Changing a minibinder for bacterial tRNA-specific adenosine deaminase, one step at a time

Target, tRNA-specific adenosine deaminase from bacteria (possibly one domain of it): MNQHEDYMRLALELAAEARSAGEVPVGALLTLDGRIVGRGRNRSVGDVDPTAHAEVVALRDAARNIGNYRLVGSTMYCTVEPCLMCLGAMIHARVQTVVFGAHDPKAGGTSKLEALREAGTQFNHRFVVIGGVLSEPASEMLVDFFRERREEAEPAACAVHRGA

Starting binder, a 66-residue minibinder and the first running best: SIEEAKERERKQLREEIADESSEMAGNGRHYEELKDKDPEQAQQYKAAYDDAAEFKAELEERLAGL

The predicted pose of the binder on its target:
Amino acid sequence: MNQHEDYMRLALELAAEARSAGEVPVGALLTLDGRIVGRGRNRSVGDVDPTAHAEVVALRDAARNIGNYRLVGSTMYCTVEPCLMCLGAMIHARVQTVVFGAHDPKAGGTSKLEALREAGTQFNHRFVVIGGVLSEPASEMLVDFFRERREEAEPAACAVHRGA
Amino acid sequence: SIEEAKERERKQLREEIADESSEMAGNGRHYEELKDKDPEQAQQYKAAYDDAAEFKAELEERLAGL
């Protein structure tokens, strides 16, 4: 059994909690020294906070639990590819390894960060990125969530009930 | 004062150097663990190790100049 898959399954449980709360279903957790030190789920709608992504919530939780904003040697598990904002937060936190599930072609930041680095942009920290861990379950949860939203917005064409 | 500012900078540099050393140790362990099992992933940790080593050397130069 792949240890990354075990932690990603736990992050998917956090994503399911986000879905139940009416949020985009993204979950994240941080490990350090073989232990979970921080947990997060998407909270942007509930907290009225554009920065309350699962990764940022997990980073804040871990920093409080550890008593230090530098989380040197930690591994982030996120069910969806982190955006540039979250990757920047992980640079500040000194995250060592970023493991993610589903790719995000629009908002995902990992290839964008690499392109900046190759163009000569210097950062004072480099983490390792591992994508595609349990990507199918993570993608399915996102697809199901957005499909439900689309169905709620569309009238039921074949379920017309007429009182006349 | 200038002296107080230099001492504050020395303290910050020492902390950053210690962080870089810790990052190098962690990345080195991942590299050694993976080099025969998953050479491609091991090279990612080697690159992270090398970046940390380069940044550490720059910080050490700055500290020596204070």

Every structure and every effect described here was computed with a structure prediction model, not measured, and real binding may turn out differently.

Step 1. The first replacement was A to Y at position 48 of the binder, and predicted binding was greatly reduced. A48 sits on the binder's second helix, where its small methyl side chain rested against the target's R126. With tyrosine there, the model no longer settled on a binding pose it trusted, so no new contacts can be read. A likely reason is size: a large aromatic ring needs room that alanine never used. The starting design remained the running best.

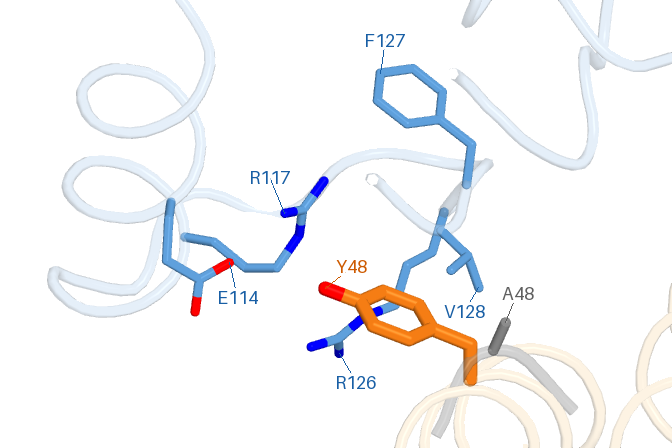
Binder position 48 with A in gray and Y in orange, laid onto the earlier pose, near target residues E114, R117, R126, F127 and V128 in blue. The close-ups each come from a single predicted structure, whose polar contacts are dashed; the text follows the consensus of the predictions, so the two can differ.

Step 2. Next came Q to L at position 41, which came out ahead in the prediction by a clear margin. Q41, also on helix 2, lay against the target's I130 without a hydrogen bond to it. L41 kept that packing, and a greasy side chain probably suits isoleucine better than a polar amide does. Two contacts appeared nearby: the side chain of Q44 formed a hydrogen bond to the backbone of the target's V129, and A47 came to rest on R126. L41 was carried forward in the new running best.

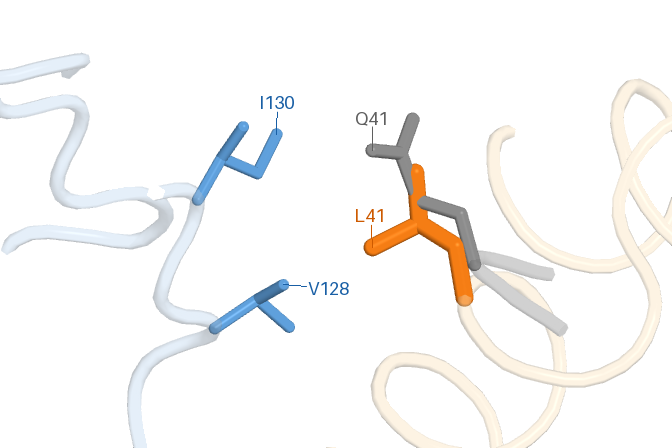
Binder position 41, Q to L, beside target residues V128 and I130.

Step 3. Two replacements on helix 1 were made together, D to E at position 19 and G to N at position 26. The pair was predicted to bind far more weakly than the running best. D19 had paired its negative charge with the target's R70 and touched V72; E19 kept the charge pairing but leaned on R70 instead. N26 only grazed V72, G73 and Q96, little more than G26 had done with Q96. Elsewhere, E20 lost its salt bridge with R94 and A48 its packing on R126. The lost charge pairing may explain part of the drop, but the two replacements cannot be separated. Neither was kept.

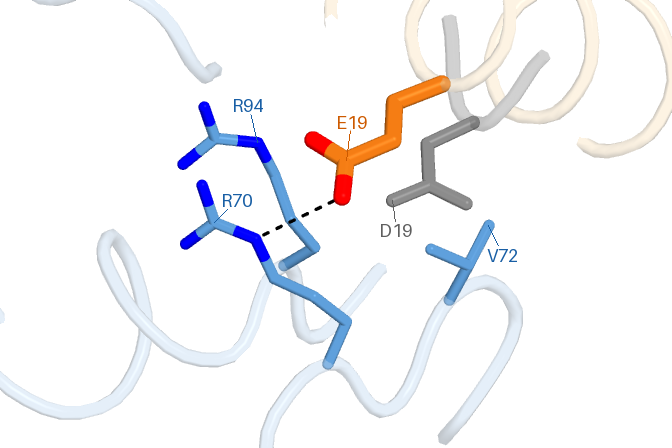
Binder position 19, D to E, beside target residues R70, V72 and R94.

Step 4. D to E at position 19 was then paired with Q to N at position 44, and the predicted effect was strongly negative. In the running best, D19 held R70 through opposite charge and touched V72, while Q44 on helix 2 packed on V128 and hydrogen-bonded to the backbone of V129. The model gave no dependable placement for the double variant, so the fate of those contacts is unknown. Asparagine is shorter than glutamine and may reach the target less well, though this step cannot say which replacement mattered. The running best was unchanged.

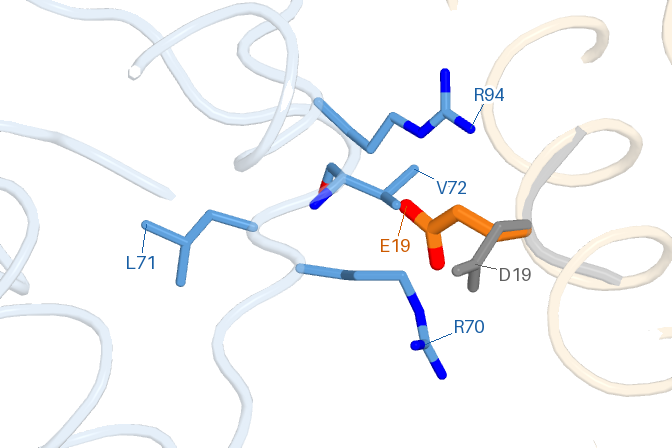
Binder position 19, D to E, laid onto the earlier pose, near target residues R70, L71, V72 and R94.

Step 5. Q to N at position 44 was made alone here, and it came out far behind in the prediction. N44 still packed on the target's V128, but the hydrogen bond from the side chain to the backbone of V129 was gone, and the whole binder shifted on the target. Both residues carry the same amide group, so the shorter reach of asparagine is the likeliest culprit. This single replacement was enough for a large predicted loss, and Q44 stayed.

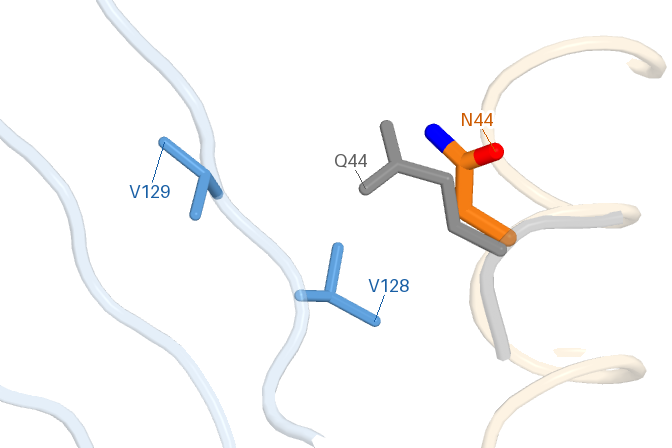
Binder position 44, Q to N, beside target residues V128 and V129.

Step 6. D to Q at position 51 reduced predicted binding, by a plain rather than a large amount. D51, on helix 2, had both packed on the target's R126 and paired with its positive charge. Q51 kept the packing, and its side chain gained a hydrogen bond to the backbone of F123. E23 also packed on H125, and the backbone of G26 hydrogen-bonded to Q96. Against that, D19 left V72, Q44 lost its bond to V129 and A47 left R126. Glutamine is neutral, so the missing charge attraction to R126 probably outweighed the gains. D51 was retained.

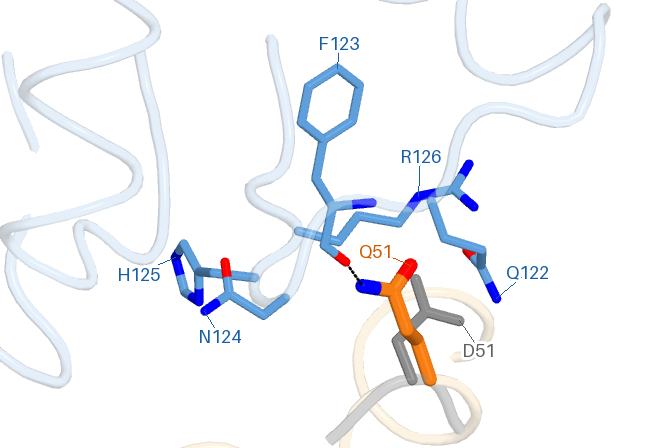
Binder position 51, D to Q, beside target residues Q122, F123, N124, H125 and R126.

Step 7. Tryptophan replaced two acids at once, E to W at position 20 and D to W at position 51. Predicted binding fell by a large amount. E20 on helix 1 had paired with the target's R94, and D51 on helix 2 with R126. The model offered no trustworthy pose for the variant, so the tryptophans' own contacts are unknown. Both replacements removed a negative charge that faced an arginine, which probably hurt, but their shares cannot be divided. The running best kept both acids.

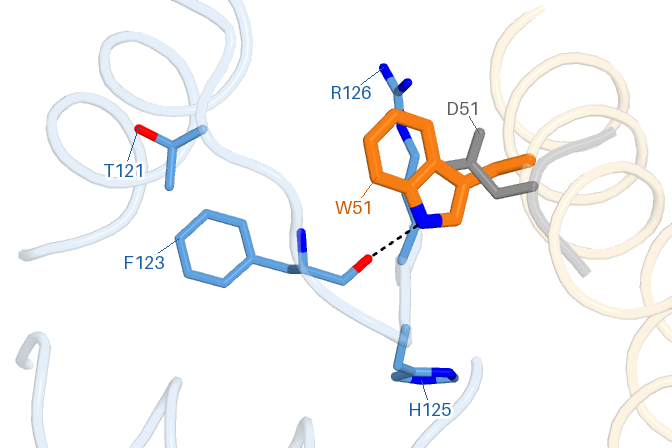
Binder position 51, D to W, beside target residues T121, F123, H125 and R126.

Step 8. Q to N at position 44 was combined with D to S at position 51, and the result was predicted to bind far more weakly. Q44 had served V128 and the backbone of V129; D51 had served R126 by packing and charge. The complex could not be placed with confidence. Since the asparagine alone had already brought a large predicted loss in step 5, it may account for much of this one, and the effect of serine remains unclear. Neither replacement was carried forward.

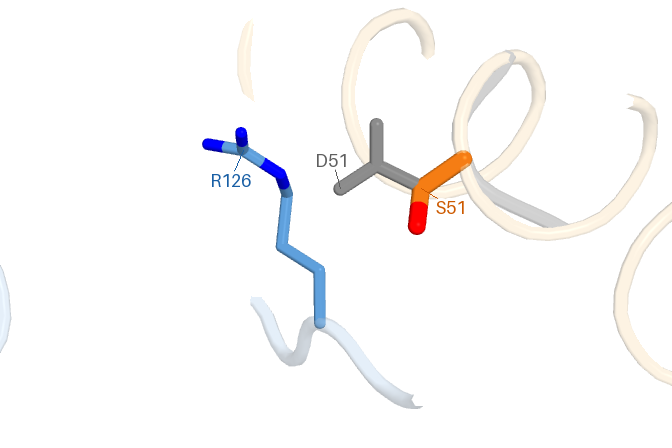
Binder position 51, D to S, laid onto the earlier pose, near target residue R126.

Step 9. Here the replacements were D to W at position 19 and D to Y at position 51, one on each helix. The variant came out far behind in the prediction. Before the change, D19 paired with the target's R70 and touched V72, while D51 paired with R126 and packed on it. No reliable pose emerged afterward. Two large aromatic side chains had taken the place of two small acids, and the loss of negative charge beside arginines is a reasonable suspect. The two aspartates stayed in the running best.

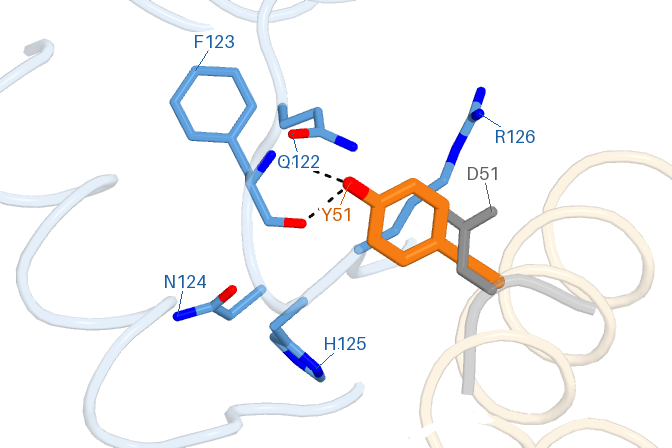
Binder position 51, D to Y, beside target residues Q122, F123, N124, H125 and R126.

Step 10. A to L at position 48 had a strongly negative predicted effect. As in step 1, the starting point was a small alanine resting on the target's R126, and as in step 1 the model lost confidence in where the binder sat. Leucine is greasy and has no ring, whereas tyrosine is aromatic and carries a hydroxyl. What they share is being larger than alanine, which points to limited space rather than to polarity. A48 was kept.

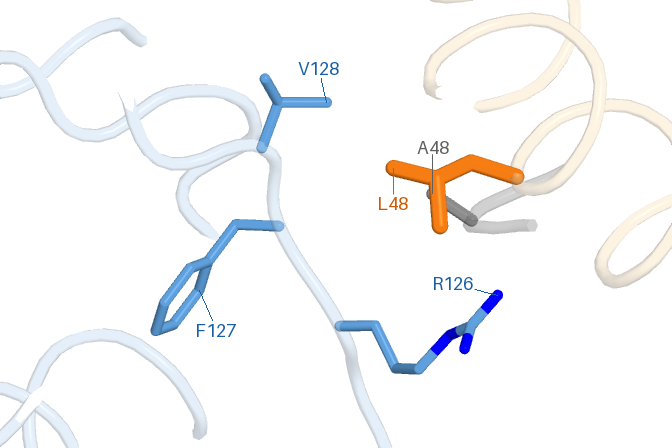
Binder position 48, A to L, beside target residues R126, F127 and V128.

Step 11. Y to W at position 45 greatly reduced predicted binding. Y45, in the middle of helix 2's contact surface, had done two jobs: it hydrogen-bonded to the target's T97 and packed on V128. With tryptophan, no pose could be trusted. Tryptophan is also aromatic, so aromatic character alone was not sufficient; it is bulkier and lacks tyrosine's hydroxyl, and either difference could be to blame. Y45 remained in the running best.

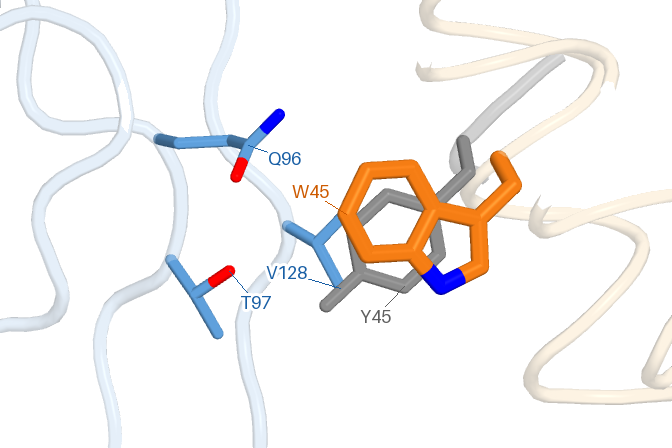
Binder position 45, Y to W, beside target residues Q96, T97 and V128.

Step 12. N to L at position 27 was predicted to bind more weakly, a plain loss but not a large one. N27, on helix 1, had hydrogen-bonded to the target's Q96. L27 still packed on Q96, but a hydrocarbon side chain cannot hydrogen-bond, which probably leaves that polar residue less well satisfied. Other contacts went too: E23 lost both its salt bridge with R94 and its hydrogen bond to H125, and F55 no longer packed on F123. The asparagine was kept.

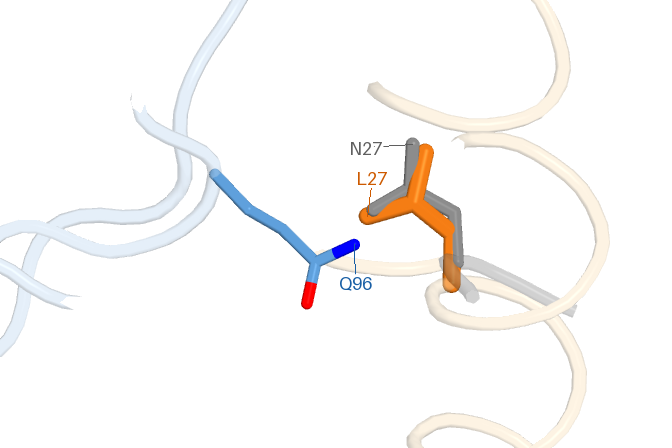
Binder position 27, N to L, beside target residue Q96.

Step 13. E to H at position 20 was joined by Q to I at position 44, and the pair came out far behind in the prediction. E20 had paired with the target's R94, and Q44 had packed on V128 while bonding to the backbone of V129. No dependable pose was found for the variant. Histidine gives up glutamate's full negative charge, and isoleucine has no amide to hydrogen-bond with, so both may have contributed. The running best was unchanged.

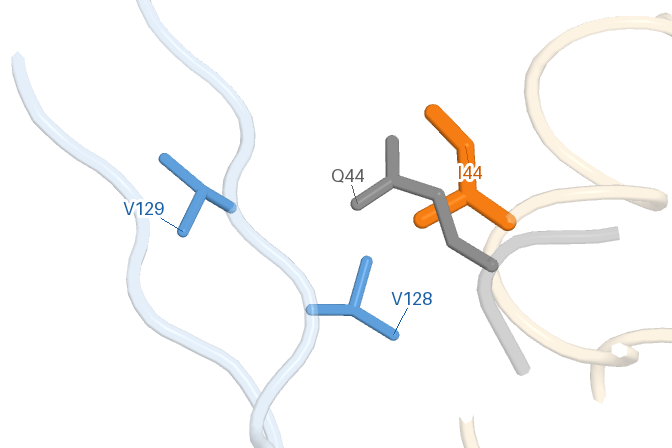
Binder position 44, Q to I, beside target residues V128 and V129.

Step 14. Four replacements came together: E to D at position 20, H to W at position 30, A to T at position 47 and A to Y at position 48. Predicted binding was greatly reduced. The original residues had paired with the target's R94 (E20), hydrogen-bonded to Q96 (H30) and packed on R126 (A47 and A48). The model could not place the variant reliably. Tyrosine at 48 had brought a large loss by itself in step 1, so crowding there is a fair suspicion; the other three cannot be judged. None was kept.

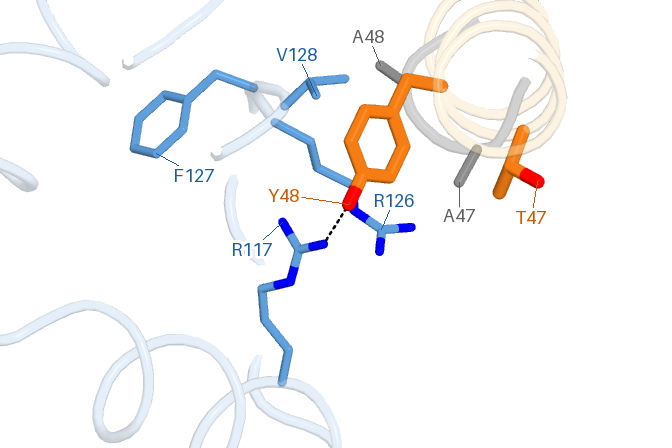
Binder positions 47, A to T, and 48, A to Y, beside target residues R117, R126, F127 and V128.

Step 15. Another group of four followed: E to G at position 15, S to V at position 22, N to H at position 27 and A to D at position 47. It was predicted to bind far more weakly. Some new contacts looked favorable, with V22 packing on the target's V72 and D47 pairing with R126. H27, however, packed on Q96 instead of hydrogen-bonding to it, and G15 lost E15's salt bridge with R70. These losses may have contributed, but the contacts do not fully explain so large a drop. All four were dropped.

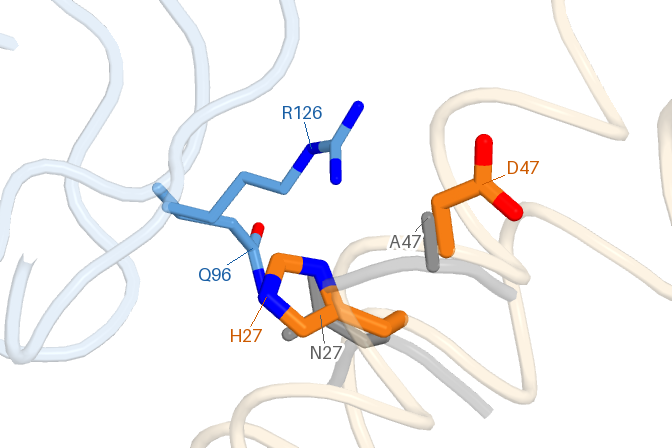
Binder positions 27, N to H, and 47, A to D, beside target residues Q96 and R126.

Step 16. D to N at position 19, A to M at position 47, A to E at position 48 and F to L at position 55 were made at once, and the predicted effect was strongly negative. D19 had paired with the target's R70, the two alanines had packed on R126, and F55, near the end of helix 2, had packed on F123 and N124. No convincing pose was returned. Larger side chains at 48 had already fared badly alone, so glutamate's size may have been a problem even beside an arginine. The separate contributions are unknown, and the running best stood.

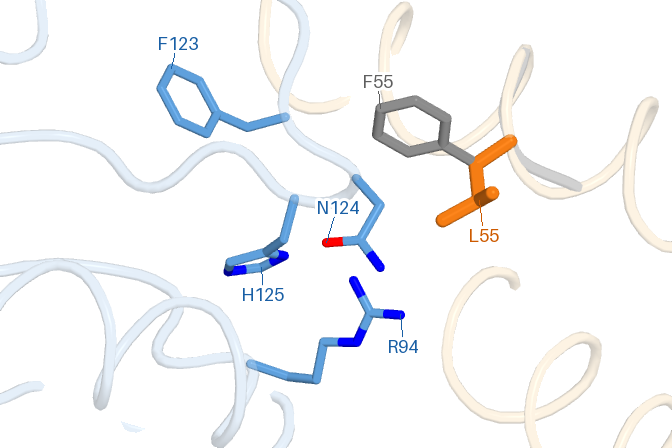
Binder position 55, F to L, laid onto the earlier pose, near target residues R94, F123, N124 and H125.

Step 17. This step combined N to T at position 27, A to D at position 47, A to W at position 48 and D to W at position 51. The variant came out far behind in the prediction. It altered N27's hydrogen bond to the target's Q96 and three neighbors on R126: A47, A48 and D51. The model had no confidence in any placement. Tryptophan is far larger than alanine, so position 48 is again a plausible source of trouble, though not an isolated one. Nothing was carried forward.

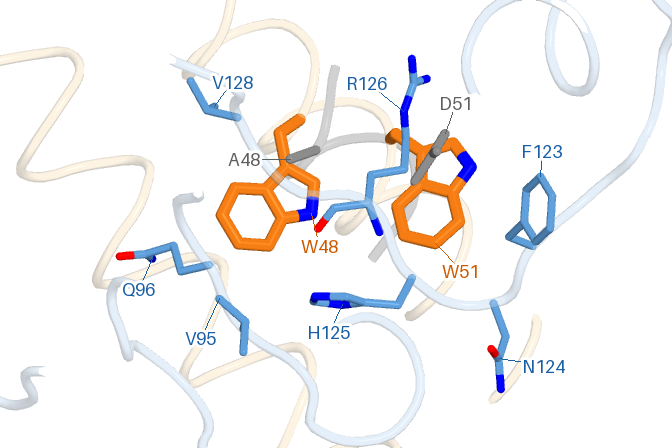
Binder positions 48, A to W, and 51, D to W, beside target residues V95, Q96, F123, N124, H125, R126 and V128.

Step 18. Two neighbors on helix 1 changed together, D to E at position 19 and E to K at position 20, and predicted binding was clearly improved. D19 had paired only with the target's R70; E19 paired with both R70 and R94 and packed on V72 as well. K20 gave up E20's salt bridge and sat near R94, a like charge, but its side chain hydrogen-bonded to the backbone of N124. The longer E19 probably made up for the charge lost at 20. The two were not tested apart, and both entered the running best.

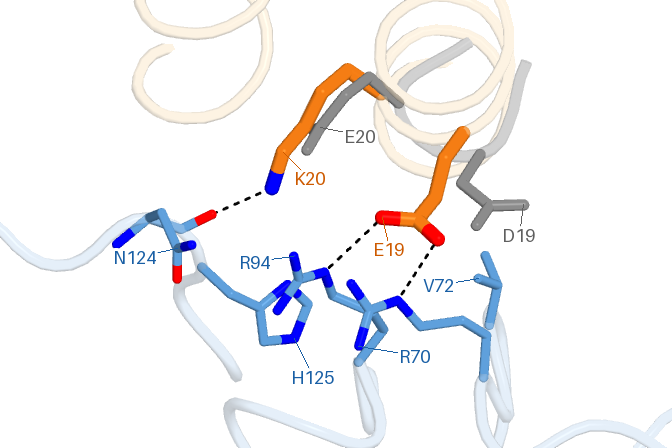
Binder positions 19, D to E, and 20, E to K, beside target residues R70, V72, R94, N124 and H125.

Step 19. Four replacements on helix 1 were made together: K to R at position 6, E to I at position 23, G to N at position 26 and H to A at position 30. The variant was predicted to bind more tightly, again by a clear margin. I23 lost E23's charge pairing with the target's R94 and hydrogen bond to H125, but packed on H125. The backbone of N26 hydrogen-bonded to Q96, while A30 gave up H30's bond to that residue. Position 6 had no steady contact either way. Q44 also lost its bond to V129, and D51 its salt bridge with R126. Better packing by I23 may have helped, but the contacts do not settle why the group gained. All four were carried forward.

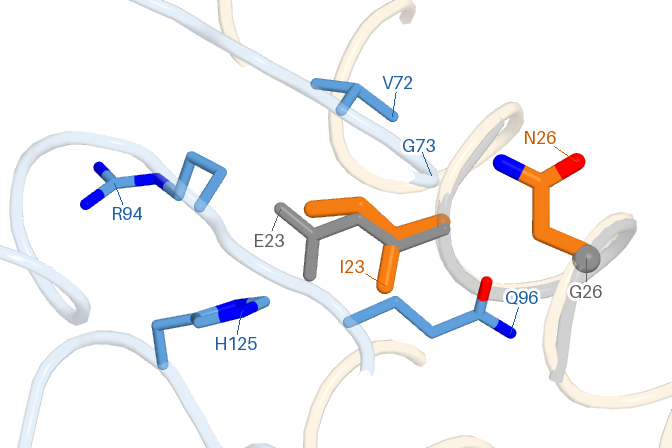
Binder positions 23, E to I, and 26, G to N, beside target residues V72, G73, R94, Q96 and H125.

That design was the best overall, predicted to bind far more tightly than the starting one.

Final binder: SIEEARERERKQLREEIAEKSSIMANNGRAYEELKDKDPELAQQYKAAYDDAAEFKAELEERLAGL

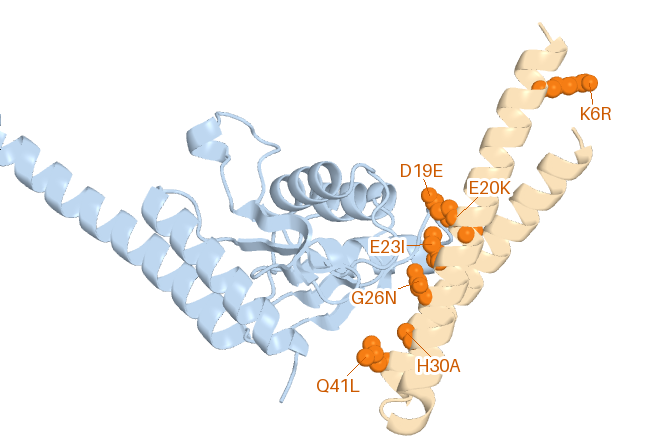
The whole final complex, with the target in pale blue, the binder in pale orange, and the side chains that differ from the start as orange spheres.

What does this target want from a binder? On helix 1, the predictions favor a negative charge at position 19 to meet R70 and, with glutamate, R94 too. That glutamate did well only alongside K20, and its two earlier pairings did badly, so its benefit depends on context. Position 20 accepted lysine in that same pair. At 27, asparagine's hydrogen bond to Q96 is favored over leucine's packing. I23 and N26 belong to a group that gained, but neither has been shown to help alone.

On helix 2, the clearest single gain was leucine at 41, against I130. The predictions favor glutamine at 44, tyrosine at 45 to serve both T97 and V128, and alanine at 48, where every larger side chain appeared in a losing design, two of them alone. Aspartate is favored at 51, although the final design kept only its packing on R126, not the salt bridge. F55 packs on F123 and N124, and its one replacement, leucine, was tested only within a losing group.

What the predictions advise against is bulk at 48, a shorter side chain at 44, and trading tyrosine for tryptophan at 45. They also suggest caution about removing acids that face arginines unless another residue covers the charge, as E19 appears to do for R94.